# Recognizing a Sheet Surface on dTDP-4-dehydrorhamnose 3,5-epimerase: A Minibinder Case Study

The target is a bacterial dTDP-4-dehydrorhamnose 3,5-epimerase, an enzyme of the pathway that makes dTDP-L-rhamnose for bacterial surfaces. Structures and outcomes here are all a prediction model's reading of the interface; nothing was measured in a laboratory.

Target sequence: MNIIHTEIYDILIIEPIIFKDDRGFFMEIFRADMMAKFGIKYQFVQDNHSGSKRNILRGLHYQIKRPQGKLVRVVAGEIFDVAVDLRKSSKTFGKWIAAILSAENKKMLWIPPGFAHGFFVISEWAEVIYKATDYYAPEYDRSIIWNDPDISIKWPIPEGSEPILSEKDKSGKRLKEAEVFD

Starting binder sequence: MTKEELRKLAKKYYEASEKYKELYYESEEKNGGLPSENPEAQKYFIEMILAKMKAYELEEEERR

In silico complex, binder last:
Amino acid sequence: MNIIHTEIYDILIIEPIIFKDDRGFFMEIFRADMMAKFGIKYQFVQDNHSGSKRNILRGLHYQIKRPQGKLVRVVAGEIFDVAVDLRKSSKTFGKWIAAILSAENKKMLWIPPGFAHGFFVISEWAEVIYKATDYYAPEYDRSIIWNDPDISIKWPIPEGSEPILSEKDKSGKRLKEAEVFD
Amino acid sequence: MTKEELRKLAKKYYEASEKYKELYYESEEKNGGLPSENPEAQKYFIEMILAKMKAYELEEEERR
């Protein structure tokens, strides 16, 4: 697999090596030894699978305690995947990275603990799978508002459309009011 | 619009998306940086996606 640092160094784009022939394709999507070479030595303890329609926006999510690293991939469709640095002492605090993840491009995004995660569905339907480094802990689950003006994520929302969010995500906190990491 | 017209228009949007993709890569190679530090590259990235989404919608309509 090819592993690429983004402009926020700890966020990685991961490109599987794809073996194709007339029957289809094969690729290794996770190797603990390869992840460890890039400092990712976490135990992945929970896998999550979601399906979402076009214009659905989920996020920005994190756990303030028992923080989760996430290895995100798309098995159907296409998403605009976003990570936001919530580490207050980081020189990139409040900055963000986005990547296009799709069934076609097979790219994955590694989002370390200390970041918020969200995505916007570009295709008619998208199925997202991610591996998490800690269990879901609802008492520590937090949301930052998707359109926070200090983070200022540029979402590819078509003119005349509005994103579709859960009530929780609509009520996310502003970055300046949110619990963040030291 | 006829099915043929939808197909032709979708193709034009795919072509526009590919042109924005090229502009995005050129801007990234030239300037780099975070999205907030390279607004030109970020603009092309978003336009690439929006054009592709339009093409998807036209193809879906053609199939109906």

The binder has 64 residues and meets the target mainly through its second helix. In the middle of that helix, Phe45, Ile46, Ile49 and Met53 lie over a greasy patch made by the target's Phe80, Ile100, Phe120, Ile122, Pro156 and Pro158. Charged and polar groups surround it: the binder's Lys52 and Tyr56 meet the target's Glu78, and Glu60 pairs with Arg54. At the other edge, a loop sets Leu34 against the target's Glu7, Ile8 and Lys95, and Pro35 against Trp96.

Each design below mutates the parent sequence, meaning the best design so far.

## 1. Leu34→Phe, Phe45→Met, Tyr56→Leu, Glu57→Leu

In the parent sequence, Leu34 touches the target's Glu7, Ile8 and Lys95, and Phe45 covers Phe80 and Ile100. Tyr56 hydrogen-bonds to the target's Glu78, while Glu57 only grazes Arg54. Together the four mutations are expected to hurt badly, and the parent sequence stays. The model cannot place this binder with confidence, so no new contacts can be read. One likely factor is that leucine at 56 cannot hydrogen-bond to Glu78.

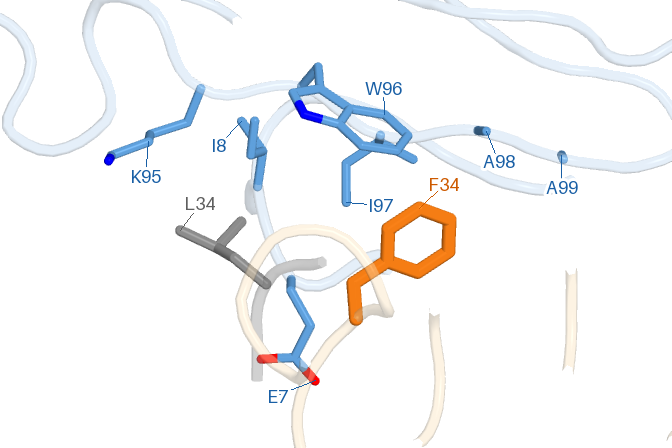
Leu34→Phe laid onto the earlier pose, near the target's Glu7, Ile8, Lys95 and Trp96 (old side chain gray, new one orange, target residues blue). In every panel, a dashed line is a polar contact in that particular model; the discussion ignores those that don't recur across predictions.

## 2. Phe45→Tyr, Lys52→Phe, Tyr56→Arg, Glu60→Asp

Phe45 sits on the target's Phe80 and Ile100. Lys52 forms a salt bridge with Glu78, which Tyr56 also hydrogen-bonds, and Glu60 pairs with Arg54 despite lying near the like-charged Glu124. The modelled interaction becomes much weaker, so the parent sequence is kept. Again the placement is too uncertain to interpret. Phenylalanine at 52 gives up the positive charge that faced Glu78, which may contribute.

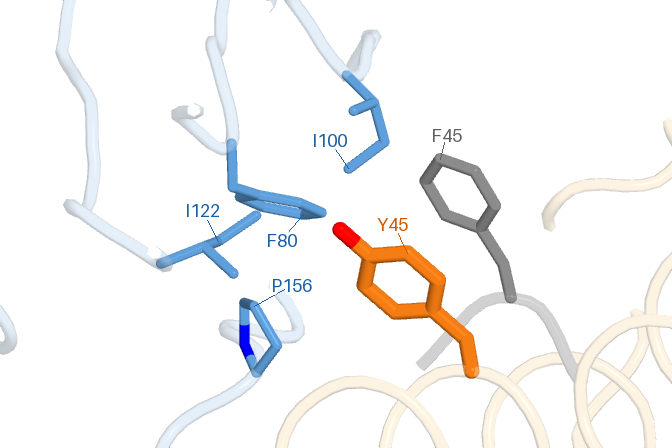
Phe45→Tyr laid onto the earlier pose, near the target's Phe80, Ile100, Ile122 and Pro156.

## 3. Gln42→Asn, Glu57→Tyr, Arg63→Ala, Arg64→Ala

Gln42 lies against the target's Trp96 and Lys154. Glu57 and Arg63 have only marginal contact, with Arg54 and Glu124 respectively, and Arg64 has none that is steady. This design is expected to hurt, and the parent sequence remains. Asn42 now just grazes Trp96 and Lys154, probably because its side chain is shorter. Tyr57 does settle against Arg54, but the binder's Met53 loses its own contact there.

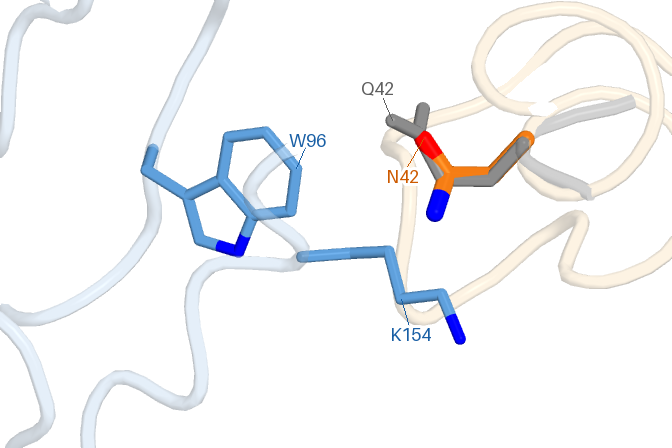
Gln42→Asn beside the target's Trp96 and Lys154.

## 4. Phe45→Tyr, Tyr56→Leu

Two mutations seen earlier in larger sets now appear as a pair. Phe45 covers the target's Phe80 and Ile100; Tyr56 hydrogen-bonds to Glu78 and touches Ile122 and Ser123. The pair is expected to hurt badly, leaving the parent sequence in place. No dependable pose emerges. The lost hydrogen-bonding group at 56 and the added hydroxyl at 45, over a greasy surface, are both plausible causes, and this design cannot separate them.

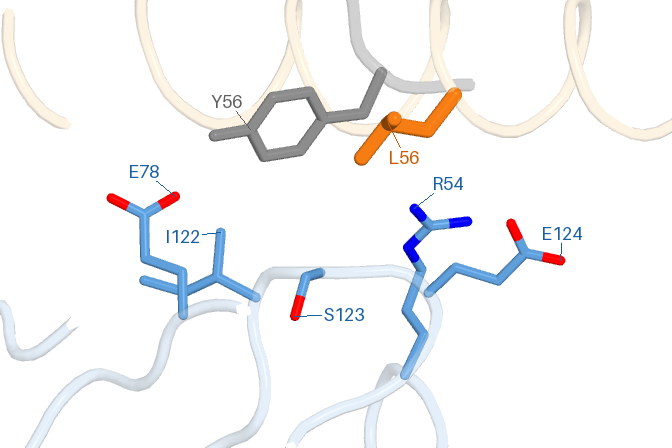
Tyr56→Leu laid onto the earlier pose, near the target's Arg54, Glu78, Ile122 and Ser123.

## 5. Leu34→Tyr, Pro35→Ile, Ile49→Val, Arg63→Ser

Leu34 and Pro35 hold the loop against the target's Glu7, Ile8, Lys95 and Trp96. Ile49 reaches Phe80, Ile100, Ile122 and Pro156, and Arg63 grazes Glu124. The modelled interaction gets far weaker; the parent sequence is retained. The binder shifts, and contacts are gained as well as lost: Tyr34 meets Thr6, Glu7, Ile13 and Ile97, while Ile35 touches Phe80 and Trp96 and its backbone bonds to that of Ala98. Val49 no longer reaches Phe80. The shift also brings the binder's Glu37 near the target's Glu7, an unfavourable pairing of like charges that may be part of the cost.

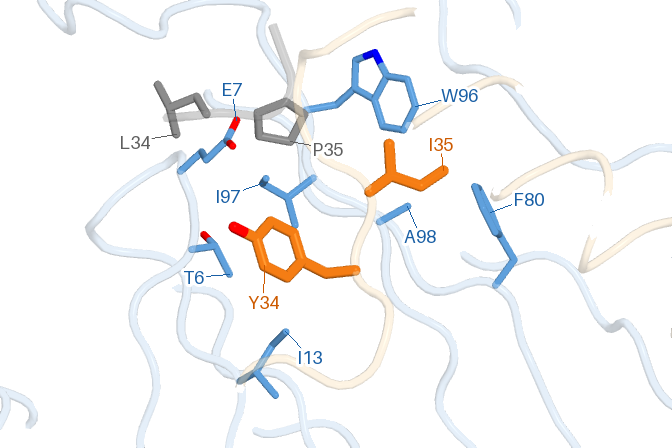
Leu34→Tyr and Pro35→Ile near the target's Glu7, Phe80, Trp96 and Ala98, with the old binder laid onto the new pose.

## 6. Pro35→Gly, Ser36→Met

Pro35 rests on the target's Trp96, and Ser36 slightly touches Lys95. This design is expected to hurt, so the parent sequence is unchanged. Met36 takes up contact with Trp96, and the backbone of Gly35 hydrogen-bonds to Glu7. However, Leu34 loses all its listed contacts with Glu7, Ile8 and Lys95, and the binder's Glu37 again approaches Glu7. The lost greasy contact at 34 probably outweighs the gains.

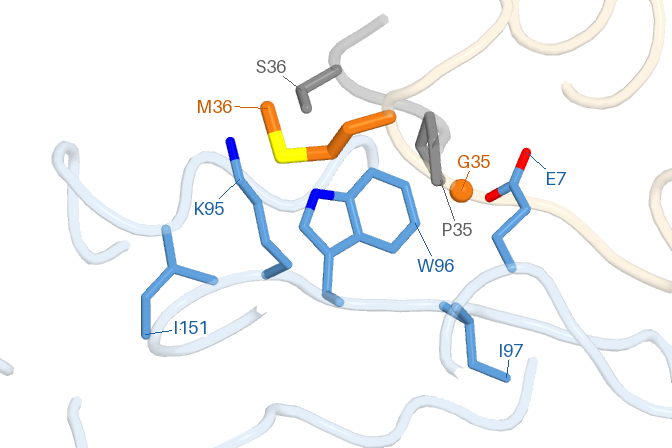
Pro35→Gly and Ser36→Met near the target's Glu7, Lys95 and Trp96.

## 7. Lys43→Asp, Ile46→Val

Lys43 makes no steady contact with the target, while Ile46 touches Phe80, Lys154 and Pro156. This pair is expected to help, and it becomes the new parent sequence. Asp43 forms a salt bridge with the target's Lys154, a natural match of opposite charges. The smaller Val46 keeps Lys154 and Pro156 but gives up Phe80. The new salt bridge is the likelier source of the gain, though neither mutation is tested alone.

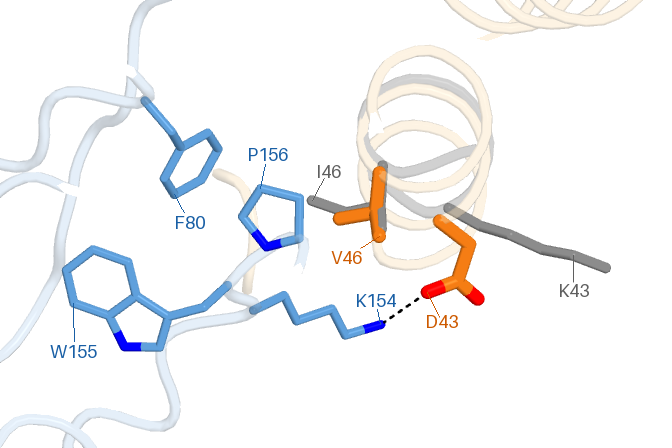
Lys43→Asp and Ile46→Val near the target's Phe80, Lys154 and Pro156.

## 8. Pro35→Asp, Asp43→Glu, Leu50→Val, Met53→Asp

Pro35 covers the target's Trp96, and Asp43 pairs with Lys154. Leu50 lies on Pro156 and Pro158, and Met53 on Arg54, Phe120, Ile122 and Pro158. The four together are expected to hurt badly, and the parent sequence stands. The model finds no trustworthy placement. A charged aspartate at 53 would face a largely greasy surface, a probable penalty.

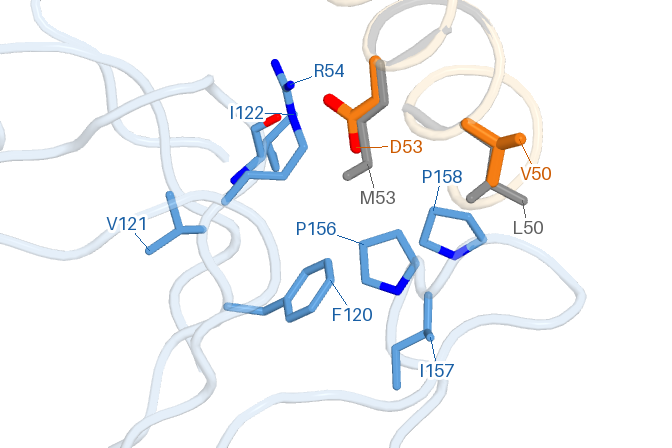
Met53→Asp and Leu50→Val laid onto the earlier pose, near the target's Phe120, Ile122, Pro156 and Pro158.

## 9. Glu28→Met, Pro35→Leu, Phe45→Leu, Glu57→Met

Glu28, on the first helix, has no steady contact. Pro35 sits on the target's Trp96, Phe45 on Phe80 and Ile100, and Glu57 barely meets Arg54. The modelled interaction gets stronger, and all four mutations pass into the new parent sequence. Met28 reaches Glu7, Leu35 keeps Trp96, and Met57 lies along Arg54. Leu45 retains Phe80 but not Ile100. Nearby, Leu34 gains Thr92 while losing Ile8, and Ser36 gains Lys95 and Trp96. Added nonpolar contact at the edges may explain the improvement, but the mutations cannot be ranked.

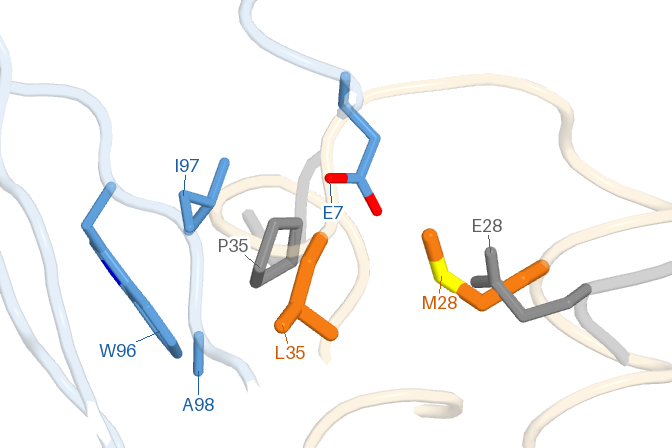
Pro35→Leu and Glu28→Met near the target's Glu7, Trp96 and Ala98.

## 10. Leu35→Lys, Glu60→Lys

Leu35 covers the target's Trp96, while Glu60 pairs with Arg54 and lies close to Glu124. The two mutations are expected to hurt badly; the parent sequence is kept. Confidence in the pose is lost. Lysine at 60 puts a positive charge where the partner was the positive Arg54, so repulsion is a reasonable suspect.

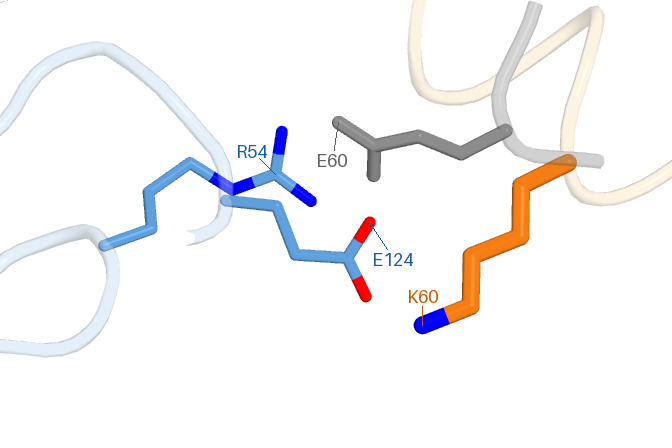
Glu60→Lys near the target's Arg54 and Glu124.

## 11. Leu34→Gln, Met48→Trp, Glu60→Asn, Arg63→His

Leu34 touches the target's Glu7, Thr92 and Lys95, and Met48 touches Ile100. Glu60 pairs with Arg54, and in the current parent sequence Arg63 pairs with Glu124. The modelled interaction is much weaker, so nothing is carried forward. Gln34 hydrogen-bonds to the backbone of Glu7 but loses Thr92 and Lys95, and Trp48 still meets Ile100. Asn60 hydrogen-bonds to Glu124, yet both salt bridges are gone, a likely cost of removing the charges.

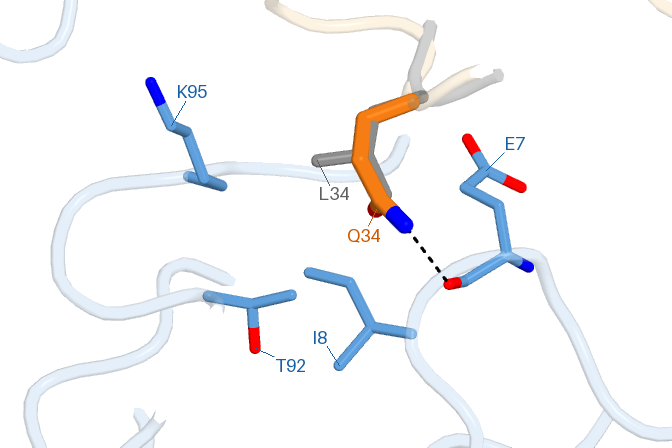
Leu34→Gln near the target's Glu7, Thr92 and Lys95.

## 12. Leu45→Gln, Val46→Ala, Tyr56→Glu, Arg63→Phe

Leu45 lies on the target's Phe80 and Val46 on Lys154 and Pro156. Tyr56 hydrogen-bonds to Glu78, and Arg63 pairs with Glu124. This set is expected to hurt badly, and the parent sequence survives. Gln45 and Ala46 keep their neighbours, but Phe63 has no steady contact and Glu56 now faces the target's Glu78. That clash of like charges is a probable contributor.

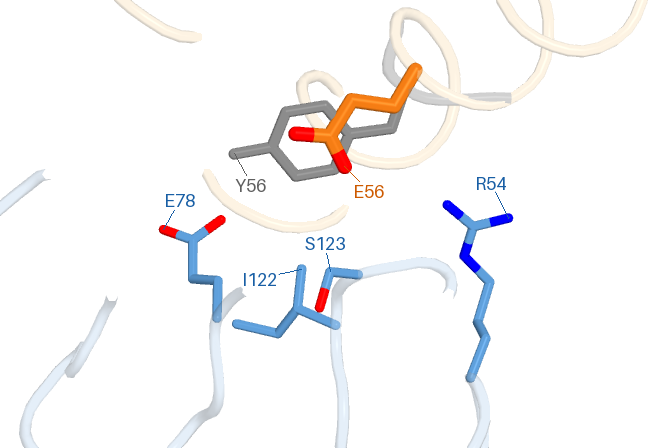
Tyr56→Glu near the target's Arg54, Glu78 and Ile122.

## 13. Ile49→Val, Met57→Phe

Ile49 spans the target's Phe80, Ile100, Ile122 and Pro156, and Met57 lies on Arg54. The prediction is essentially level with the parent sequence, which is retained. Val49 keeps Ile122 and Pro156 but loses the other two, as a smaller side chain might, and Phe57 still covers Arg54.

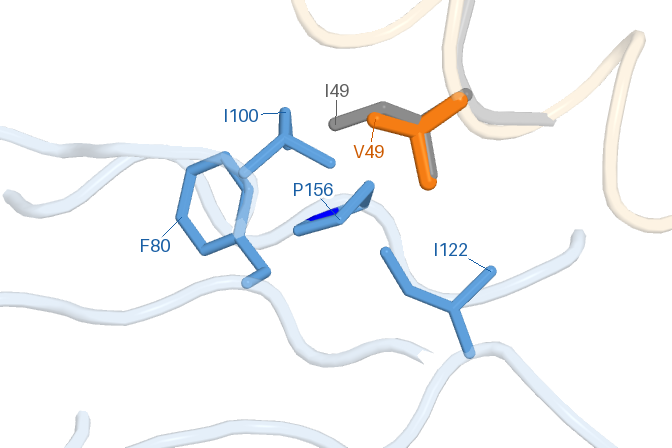
Ile49→Val near the target's Phe80, Ile100, Ile122 and Pro156.

## 14. Leu35→Tyr, Leu45→Gly, Lys52→Arg, Met57→Arg

Leu35 rests on the target's Trp96, Leu45 on Phe80 and Met57 on Arg54, while Lys52 pairs with Glu78. The combination is expected to hurt badly, so the parent sequence stays. Tyr35 holds Trp96 and Arg52 keeps its salt bridge. Gly45, lacking a side chain, touches nothing steadily, and Arg57 sets like charge beside Arg54. The binder's Met53 also loses Arg54 and Phe120. Repulsion at 57 is one plausible cause among several.

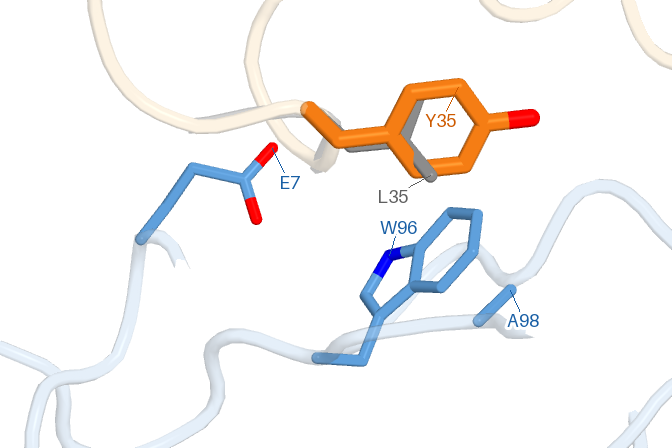
Leu35→Tyr near the target's Glu7, Trp96 and Ala98.

## 15. Leu34→Phe, Leu35→Val, Leu50→Val, Lys52→Arg

Leu34 meets the target's Glu7, Thr92 and Lys95, Leu35 meets Trp96, and Leu50 meets Pro156 and Pro158. Lys52 pairs with Glu78. The modelled interaction gets weaker, and the parent sequence holds. Phe34 even adds Ile8, Val35 keeps Trp96 and gains a backbone hydrogen bond to Glu7, and Arg52 preserves its salt bridge. Against this, Val50 loses Pro156, perhaps for want of size, and the binder's Met28 loses Glu7.

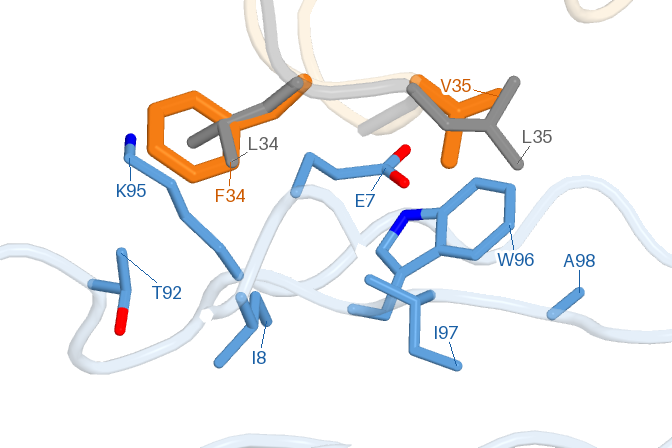
Leu34→Phe and Leu35→Val near the target's Glu7, Ile8, Lys95 and Trp96.

## 16. Gly33→His, Leu35→Gln

Gly33 barely reaches the target's Glu7, and Leu35 covers Trp96. This design is expected to hurt, leaving the parent sequence as it was. His33 adds no real contact. Gln35 hydrogen-bonds to the backbone of Ala98 but abandons Trp96, and the binder's Leu34 loses Thr92. Trading greasy contact for a polar one probably costs more than it returns.

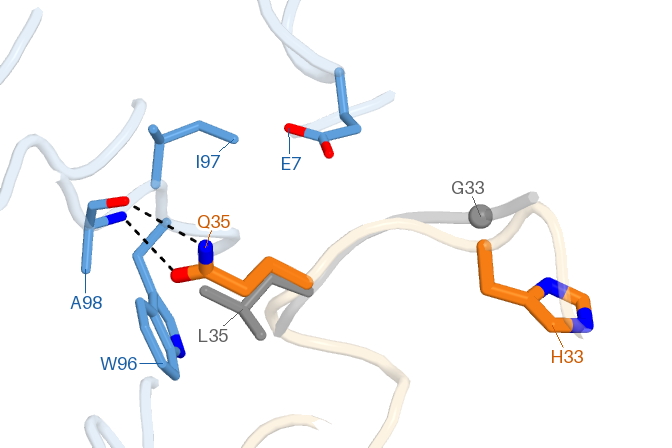
Gly33→His and Leu35→Gln near the target's Glu7, Trp96 and Ala98.

## 17. Asn31→Lys, Val46→Ala, Ile49→Val, Met57→Ala

Asn31 has no steady contact. Val46 touches the target's Lys154 and Pro156, Ile49 spans Phe80, Ile100, Ile122 and Pro156, and Met57 lies on Arg54. No clear change is predicted, and the parent sequence is kept. Lys31 remains free of the target, Ala46 keeps both neighbours, Val49 holds Ile122 and Pro156, and Ala57 touches nothing steadily. The contacts alone do not show why these losses cost so little.

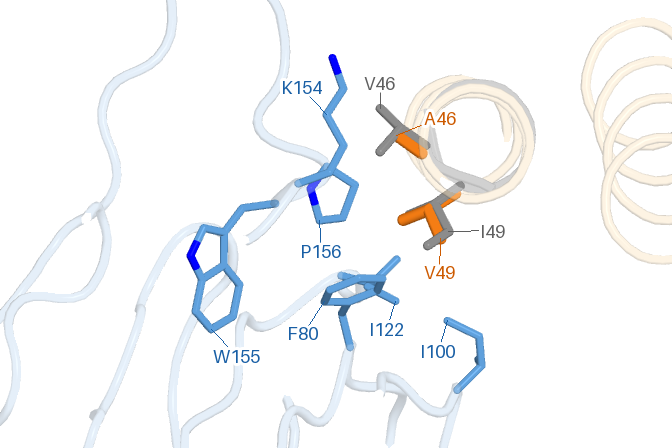
Val46→Ala and Ile49→Val near the target's Phe80, Ile100, Lys154 and Pro156.

## The final design and its lessons

The best design is the parent sequence set by design 9, which also carries the two mutations of design 7. Its predicted interaction is much stronger than that of the starting design.

Final binder sequence: MTKEELRKLAKKYYEASEKYKELYYESMEKNGGLLSENPEAQDYLVEMILAKMKAYMLEEEERR

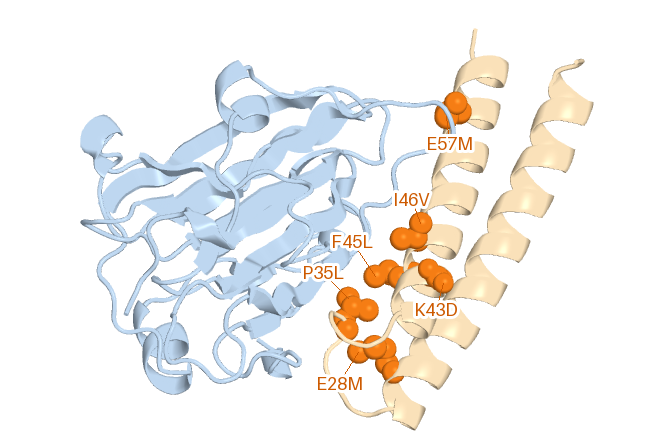
The whole final complex, with the target pale blue, the binder pale orange and the mutated side chains as orange spheres.

For this target, the predictions favor a greasy helix face framed by matched charges. Along the second helix, positions 45, 46, 49, 50 and 53 meet the nonpolar patch and call for nonpolar side chains. Leucine serves at 45, where tyrosine, methionine, glutamine and glycine appear only in losing sets. Positions 46 and 49 tolerate some trimming, since Ala46 and Val49 occur in a design that holds level. Leu50 and Met53 are best left alone, though their replacements were never tested singly.

Around the patch, charge should complement the target: Asp43 for Lys154, Lys52 for Glu78, Glu60 for Arg54 and Arg63 for Glu124. Tyr56 should keep its hydrogen bond to Glu78, as every replacement tried there falls in a design expected to hurt badly. Position 57 is more forgiving: methionine, phenylalanine and alanine all occur in designs that hold level or better, whereas arginine, beside the target's Arg54, does not.

In the loop, leucine is favored at both 34 and 35, against Glu7, Thr92 and Lys95 and against Trp96. Keeping a contact there is not enough, because several substitutes do so and still lose in company with other mutations. Above all, the predictions advise against placing like charges face to face or polar groups over the greasy patch.